The surface that this antibody Fv covers is a patchwork of helix, strands and loops, with acidic and basic side chains close together. It belongs to a DUF4143 domain-containing protein from Bacteroidota.

Target sequence: MENLISSLPDGVTPWFYRTAAGAEIDLVIEVNARKKIAIEIKRSLSPSTSKGFAIGSEDVGATDCFIVYPHRERFALNKYTSAIPLLDMMKELRNIRSS

Starting Fv: VH: DVQLQESGPGLVKPSQSLSLTCTVTGYSITSISYWNWIRQFPGNELEWMGYISYDGDIYYNPSLKSRISITRDTSKNQFFLQLNPVTTEDTATYYCARDDIRKRIIAYWGQGTLVTVSA VL: DIKMTQSPSLMSASPGEKVTMTCSASSSIELVYWYQQKPRSSPKPWIYLTDRLISGVPARFSGSGSGTSYSLTISSMEAEDAATYYCQQNSRSPETFGAGTKLEIK

This is the structural model for those sequences.
């Protein structure tokens, strides 16, 4: 978590999202008016999508969804969500463009 | 408002190439979304064929993988379908469509173009 | 590939009747999406994230389900509801549609 937050440019404010109905997003990042990133962090080497992450992503208006996991390969879980290594996610966050 | 329009030949001979253009107005194809090709067979069955994403990533339905190509021209705000070779079983109405990425649903469809594959 | 099976393929309902149609997945998925298609028209988005209505869809429509079993319900049939309804999954690539349920008015 802290490594991801420290990778953010100045003026980018992260938050988390959770509902009683089971929607959960570990980190939400608003890049600009048209781009919002949702991140779920998992310890599994074989990450999978969840209903709660998909619903939470719509609730917060996420445009890009990632599951950060402890392996080396970045790959698509489906059209909307990619599994991504921590270091690769940190690189993505360092390179986001501010509006 | 976003509008999508399919264009291309309505008749193609077997063993030749099917080529279609989707012209998009009211939204840039490089803005965050997914740009799909979907076809509907004469029995009304829908088949998702593949997409090209806003940043140029491509995914094809494995059932079509050896025959399908999806490309784009961002300067014209167009994306394209090629299917080669075709058989009479490729006769269908072809749609181009854009996702609503937040709702994760294919929200904006063209009107469709019938392509008949016949000798 | 995940196969989506819709049942029934064809049904009729009188005005005011409750209508329920089903959509089954060949393996467990998280969410389904529904489209309405009328003759000579493109499919229209109708229900997303299993149970959320697209803007402009009448409140008499609802969606439900989980795992491998999902449904679309119309609480009180109206003539304008006559159409073909398709379910779709996009939890696993490739995205797949059901074969549709054609709903007719009596």
């Amino acid at each position: 978590m802290e490594n991801l937050i420290s990778s953010l440019p100045d003026g980018v404010t992260p938050w988390f999202y959770r509902t009683a109905a089971g929607a959960e997003i570990d980190l939400v990042i608003e890049v600009n008016a048209r781009k919002k990133i949702a991140i779920e962090i998992k310890r599994s080497l074989s990450p999978s999508t969840s209903k709660g992450f998909a619903i939470g992503s719509e609730d917060v208006g996420a445009t890009d969804c990632f599951i950060v996991y402890p392996h080396r390969e970045r790959f698509a879980l489906n059209k909307y969500t990619s599994a991504i290594p921590l270091l690769d996610m940190m690189k993505e966050l360092r390179n986001i463009r501010s509006s | 408002d976003v509008q999508l329009q399919e264009s291309g030949p309505g008749l193609v001979k077997p063993s030749q190439s099917l080529s279609l253009t989707c012209t998009v107005t009211g939204y840039s194809i490089t803005s965050i979304s997914y740009w799909n090709w979907i076809r509907q067979f004469p029995g009304n069955e829908l088949e998702w064929m593949g997409y090209i994403s806003y940043d140029g990533d491509i995914y094809y339905n494995p059932s079509l993988k050896s025959r399908i190509s999806i490309t784009r021209d961002t300067s014209k705000n167009q994306f394209f379908l090629q299917l080669n070779p075709v058989t009479t079983e490729d006769t269908a109405t072809y749609y181009c469509a854009r996702d609503d990425i937040r709702k994760r649903i294919i929200a904006y469809w063209g009107q469709g173009t019938l392509v008949t594959v016949s000798a | 590939d995940i196969k989506m099976t819709q049942s029934p393929s064809l049904m009729s309902a009188s005005p005011g009747e409750k209508v329920t149609m089903t959509c089954s997945a060949s393996s467990s998925i998280e969410l389904v999406y529904w489209y309405q298609q009328k003759p000579r028209s493109s499919p229209k988005p109708w229900i997303y994230l299993t149970d959320r209505l697209i803007s402009g869809v009448p409140a008499r429509f609802s969606g439900s389900g989980s795992g491998t079993s999902y449904s679309l319900t119309i609480s009180s049939m109206e003539a304008e509801d006559a159409a073909t309804y398709y379910c779709q999954q996009n939890s696993r690539s490739p995205e797949t549609f059901g074969a549709g349920t054609k709903l007719e008015i009596k």

All structures and binding effects here are model predictions, and experiments might show otherwise. Numbering runs sequentially along each chain. Binder residues carry VH or VL, and unlabelled residues are the target's. Each trial is compared with the parent sequence, the best design up to that point.

Trial 1 makes VH I32N and VH Y34H in CDR-H1. The isoleucine rests against Lys35 and Thr63, while the tyrosine contacts Lys79 and Tyr80 and hydrogen-bonds to the Lys79 backbone. The pair is predicted to improve binding and is carried forward. The histidine keeps the tyrosine's contacts, and the asparagine hydrogen-bonds to Asp64 and the Thr63 backbone. Less bulk may suit this polar patch, though neither edit can be credited alone.

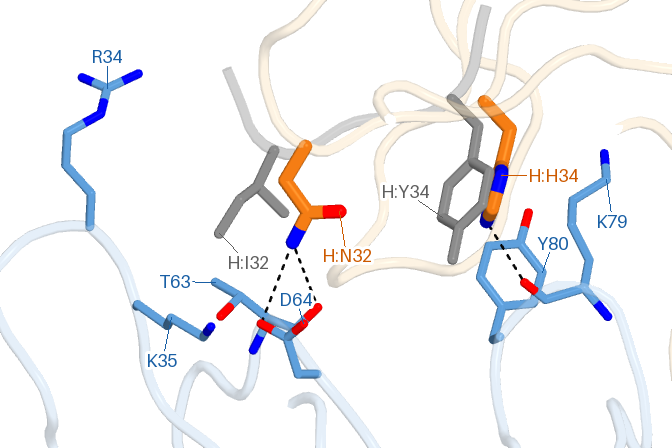
VH I32N and VH Y34H near Thr63, Asp64, Lys79 and Tyr80, with old side chains gray, new ones orange and target residues blue. Only one of the repeated predictions is pictured each time, with dashes for its possible hydrogen bonds; the text follows the consensus of the predictions, so the two can differ.

Trial 2 makes VL E30Q and VL L31W in CDR-L1. The glutamate hydrogen-bonds to Thr49 and touches Ser50 and Lys51, and the leucine meets Lys51 and Ile55. The edits are expected to be detrimental to binding and are dropped. The tryptophan spreads over Thr49, Ser50, Lys51 and Ala54, but the glutamine only grazes the target and CDR-H1 loses hydrogen bonds. The large ring may shift how the Fv sits.

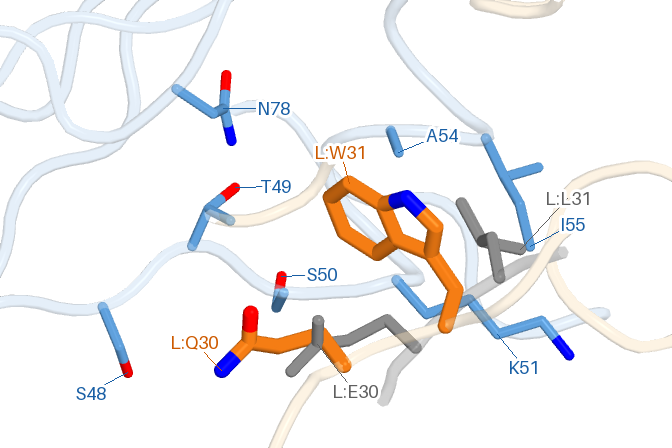
VL L31W and VL E30Q beside Thr49, Ser50, Lys51 and Ala54.

Trial 3 pairs VH R102P in CDR-H3 with VL S91D in CDR-L3. The arginine touches Gly61 and hydrogen-bonds to the Glu58 backbone, while the serine skims Thr49, Leu77 and Asn78. Per the model, affinity probably rises, and both edits stay. The proline lies against Glu58 and Gly61, and the aspartate hydrogen-bonds to Thr49 and the Asn78 backbone. A stiffer loop, the new polar contacts or both could be responsible.

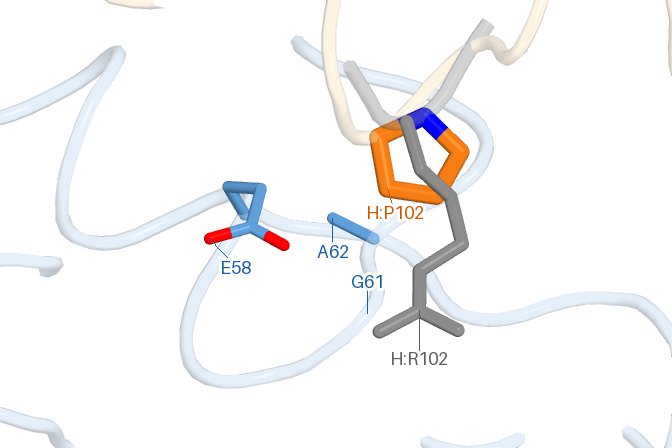
VH R102P beside Glu58, Gly61 and Ala62.

Trial 4 makes VH N32T and VH D99T. The asparagine now meets Thr63 and the Arg34 backbone, and the CDR-H3 aspartate forms a salt bridge with Lys79 and a hydrogen bond with Tyr80. In the prediction the change seems to hurt, so the parent sequence stands. VH Thr32 preserves the asparagine's contacts, whereas VH Thr99 offers Lys79 only an uncharged hydrogen-bond partner. The lost charge pairing is a plausible cause.

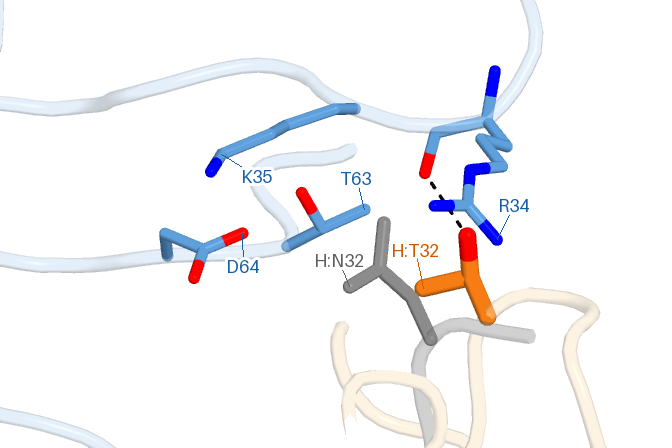
VH N32T near Arg34, Thr63 and Asp64.

Trial 5 makes VH S31R and VH H34F. The serine brushes Arg34, and the histidine lies against Lys79 and Tyr80. The pair has no clear effect on predicted binding and is not kept. Phenylalanine makes the same contacts, suggesting that either ring serves. The new arginine reaches Arg34, where repulsion may cancel the added contact.

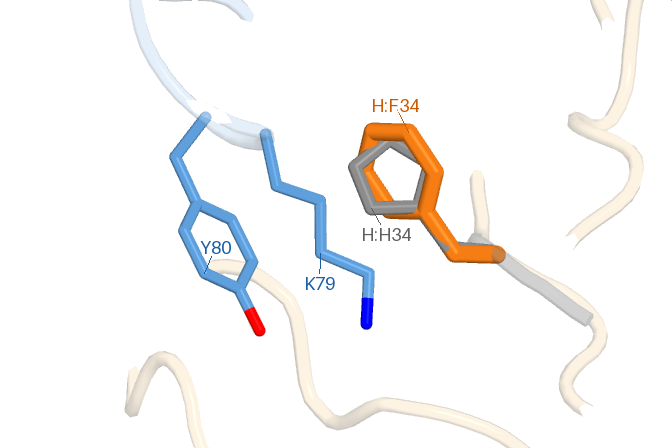
VH H34F beside Lys79 and Tyr80.

Trial 6 combines VH K103R, where the lysine touches Glu58, with VL N90K, where the asparagine touches Tyr80. Relative to the parent sequence, this is predicted to be strongly detrimental, and it is discarded. The arginine still meets Glu58. VL Lys90 hydrogen-bonds to Tyr80 but puts a positive charge beside Lys79, the likeliest source of the penalty.

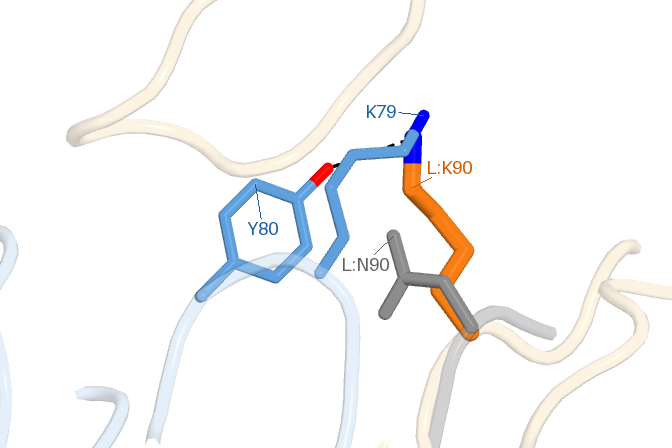
VL N90K beside Lys79 and Tyr80.

Trial 7 makes VL E30W and VL E95S. The first glutamate rests on Ser50 and Lys51, and the second, in CDR-L3, forms a salt bridge with Lys79. Modelled affinity is probably about the same, and neither edit is retained. The tryptophan covers Thr49 and Lys51, while the serine scarcely reaches Lys79. New packing, including VH Tyr59 against Asn78 and Lys79, may offset the missing salt bridge.

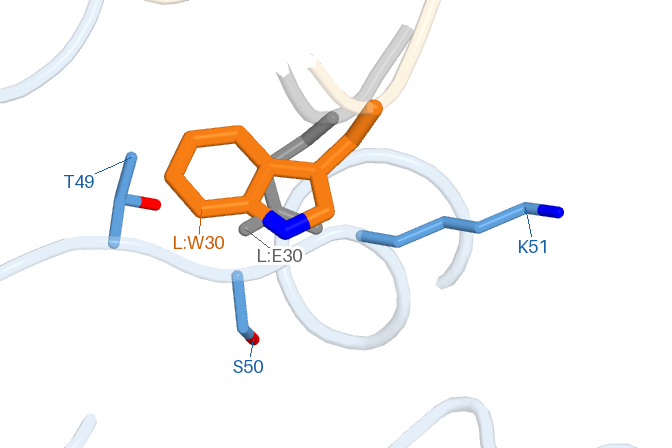
VL E30W near Thr49, Ser50 and Lys51.

Trial 8 makes VH N36I and the framework edit VL Y48F. The asparagine hydrogen-bonds to Lys79, and the tyrosine to Glu58. The change seems to do little to computed binding and is set aside. Both bonds disappear, although the phenylalanine still leans on Glu58, so neither bond appears essential.

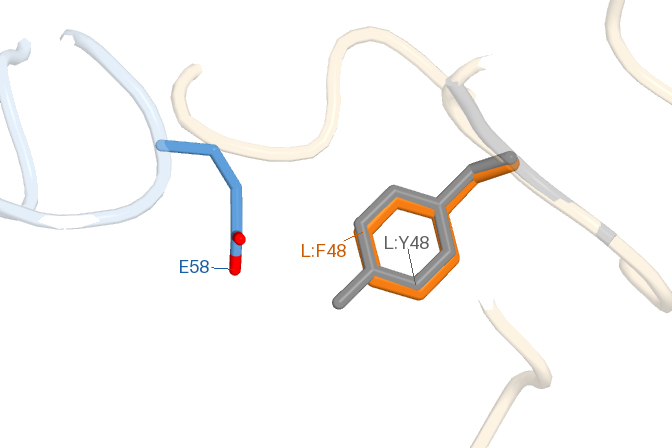
VL Y48F beside Glu58.

Trial 9 makes VH I101P and VH P102N in CDR-H3. The isoleucine contacts Thr63, and the existing proline contacts Glu58 and Gly61. The edits are predicted to weaken binding and are dropped. The asparagine hydrogen-bonds to the Ala62 backbone, but VH Pro101 merely brushes Tyr80 and the loop loses contact with Glu58. Moving the proline may bend the loop unfavorably.

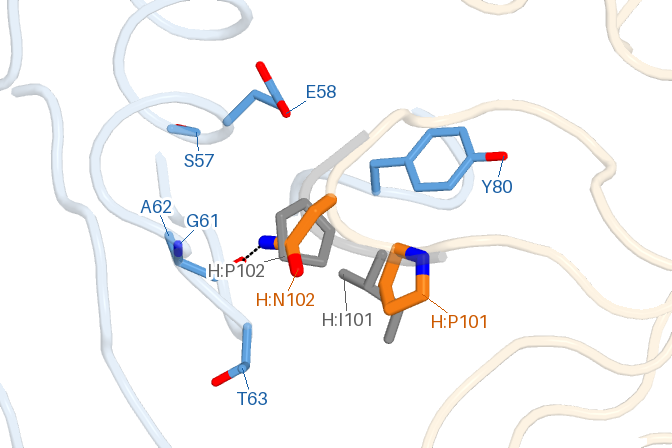
VH P102N and VH I101P near Glu58, Ala62, Thr63 and Tyr80.

Trial 10 makes VL D51S in CDR-L2 and VL S93F in CDR-L3. Neither old residue touches the target consistently. The pair is expected to benefit binding and joins the parent sequence. VL Phe93 settles against Asn78 and Lys79, and VH His34 regains its bond to the Lys79 backbone. Since VL Ser51 makes no lasting contact, the ring's added packing is the likelier explanation, though it is not tested alone.

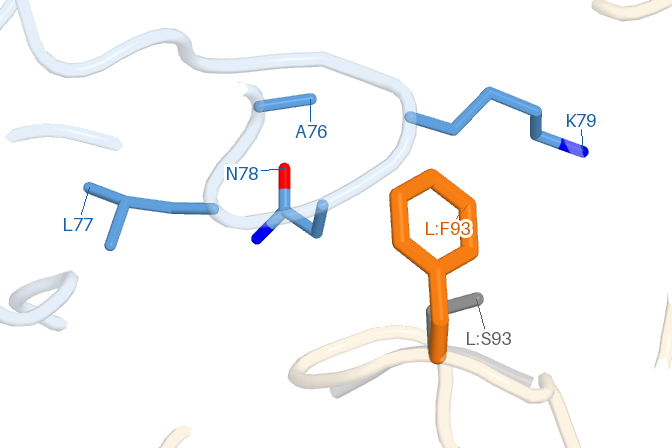
VL S93F beside Asn78 and Lys79.

Trial 11 makes VH P102R and VH R104G. The proline touches Glu58 and Gly61, while VH Arg104 lies against Ala54 and Tyr80 and hydrogen-bonds to Thr81. The model suggests that affinity falls sharply, and the edits are discarded. Glycine retains only a bond from its backbone to Tyr80, and VH Arg102 touches only Gly61. Lost side-chain contacts and a floppier loop probably both contribute.

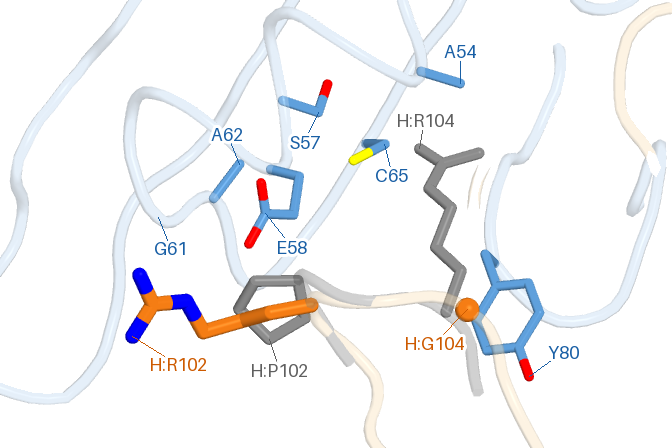
VH R104G and VH P102R near Ala54, Glu58, Gly61 and Tyr80.

Trial 12 makes VH N36K and VL E30D. The asparagine hydrogen-bonds to Lys79, and the glutamate contacts Ser50 and Lys51. The change seems to hurt predicted binding badly and is not kept. The aspartate finds hydrogen bonds to Thr49 and the Ser50 backbone, but VH Lys36 presses against Lys79, and bonds elsewhere are lost. Since isoleucine appears tolerated at this VH position, charge repulsion is the likely problem.

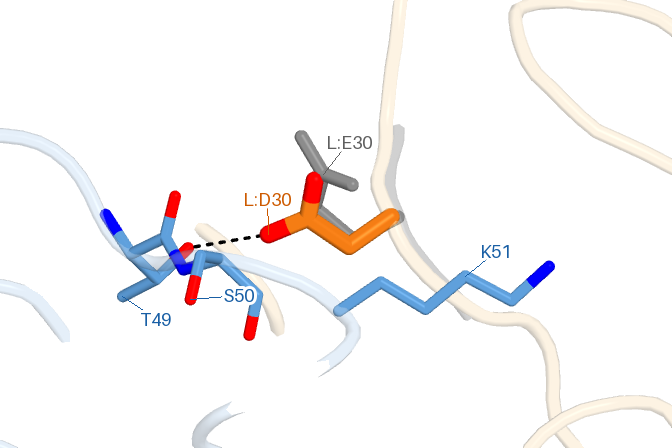
VL E30D near Thr49, Ser50 and Lys51.

Trial 13 makes VH S31L and VH N32G. The serine grazes Arg34, while the asparagine bonds to that residue's backbone and touches Thr63. The pair leaves predicted binding about level, so the parent sequence stands. The leucine now rests on Arg34, and the glycine makes no lasting contact. Either the effects cancel or this edge contributes little.

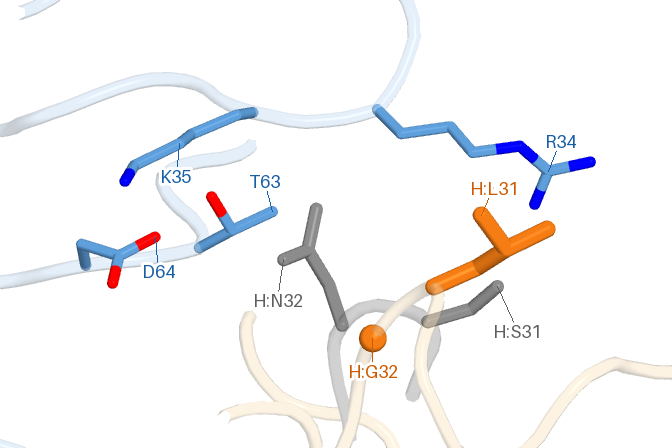
VH N32G and VH S31L near Arg34 and Thr63.

Trial 14 makes VH R104I and VL D91E. The arginine engages Ala54, Tyr80 and Thr81, and the aspartate bonds to Thr49 and Asn78. The edits are computed to be detrimental and are dropped. Isoleucine keeps only the packing against Tyr80, and the longer glutamate loses the Thr49 bond. Both seem to fit their polar partners less well.

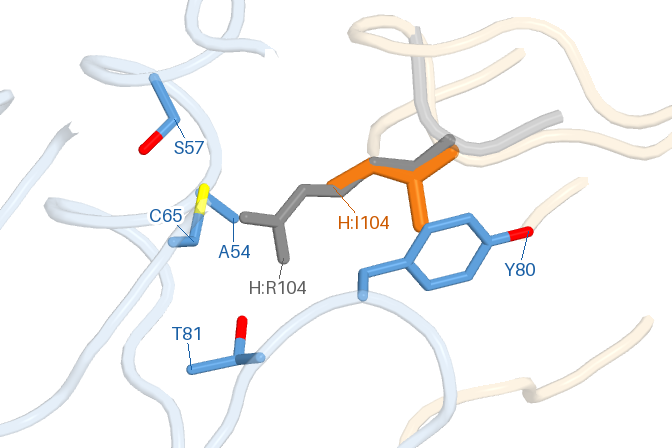
VH R104I near Ala54, Tyr80 and Thr81.

Trial 15 makes VH I106L and VL E95M. The isoleucine hardly reaches Lys79, whereas the glutamate forms a salt bridge with it. Per the model, affinity probably drops, and the parent sequence is retained. Both new residues only graze Lys79, and VH Arg104 loses its bond to Thr81. The missing salt bridge may matter here because the packing that accompanies VL E95S in trial 7 is absent.

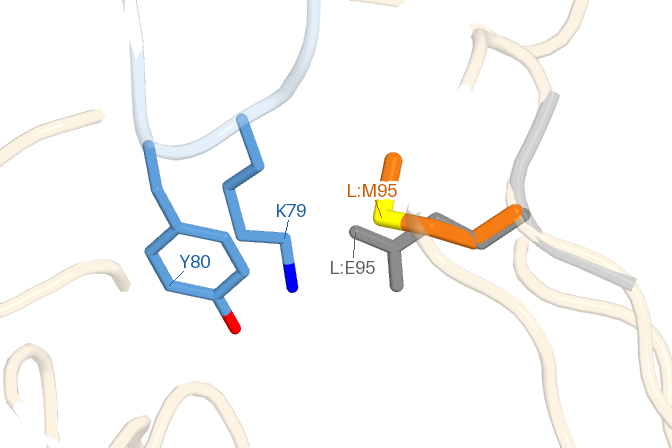
VL E95M beside Lys79 and Tyr80.

The best design is the one from trial 10, which is predicted to bind far better than the starting Fv. It carries I32N, Y34H and R102P in VH, and D51S, S91D and S93F in VL.

Final Fv: VH: DVQLQESGPGLVKPSQSLSLTCTVTGYSITSNSHWNWIRQFPGNELEWMGYISYDGDIYYNPSLKSRISITRDTSKNQFFLQLNPVTTEDTATYYCARDDIPKRIIAYWGQGTLVTVSA VL: DIKMTQSPSLMSASPGEKVTMTCSASSSIELVYWYQQKPRSSPKPWIYLTSRLISGVPARFSGSGSGTSYSLTISSMEAEDAATYYCQQNDRFPETFGAGTKLEIK

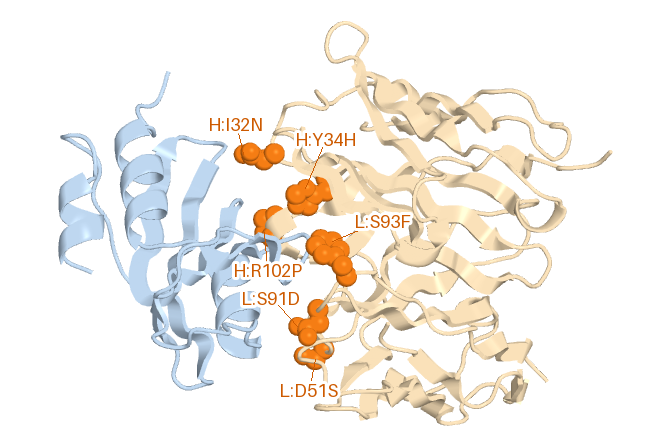
The final complex, with the target pale blue, the binder pale orange and side chains that differ from the start as orange spheres.

The predictions favor a binder built around the target's Lys79 and Tyr80. They point to acidic partners at VH Asp99 and, less strictly, VL Glu95, with rings at VH His34 and VL Phe93 and the long, hydrogen-bonding VH Arg104 across Tyr80 and Thr81. Toward the helix, they favor a rigid VH Pro102 against Glu58 and Gly61 and a short acid, VL Asp91, beside Thr49. VL Arg52 pairs with Glu58 and Asp59, although no trial tests it.

The edge near Arg34 and the hydroxyl of VL Tyr48 appear more forgiving. Because the edits come in pairs, each of these preferences is an inference. The predictions argue most strongly against placing a positive charge beside Lys79, as at VH position 36 or VL position 90, and against stripping CDR-H3 of its proline and VH Arg104.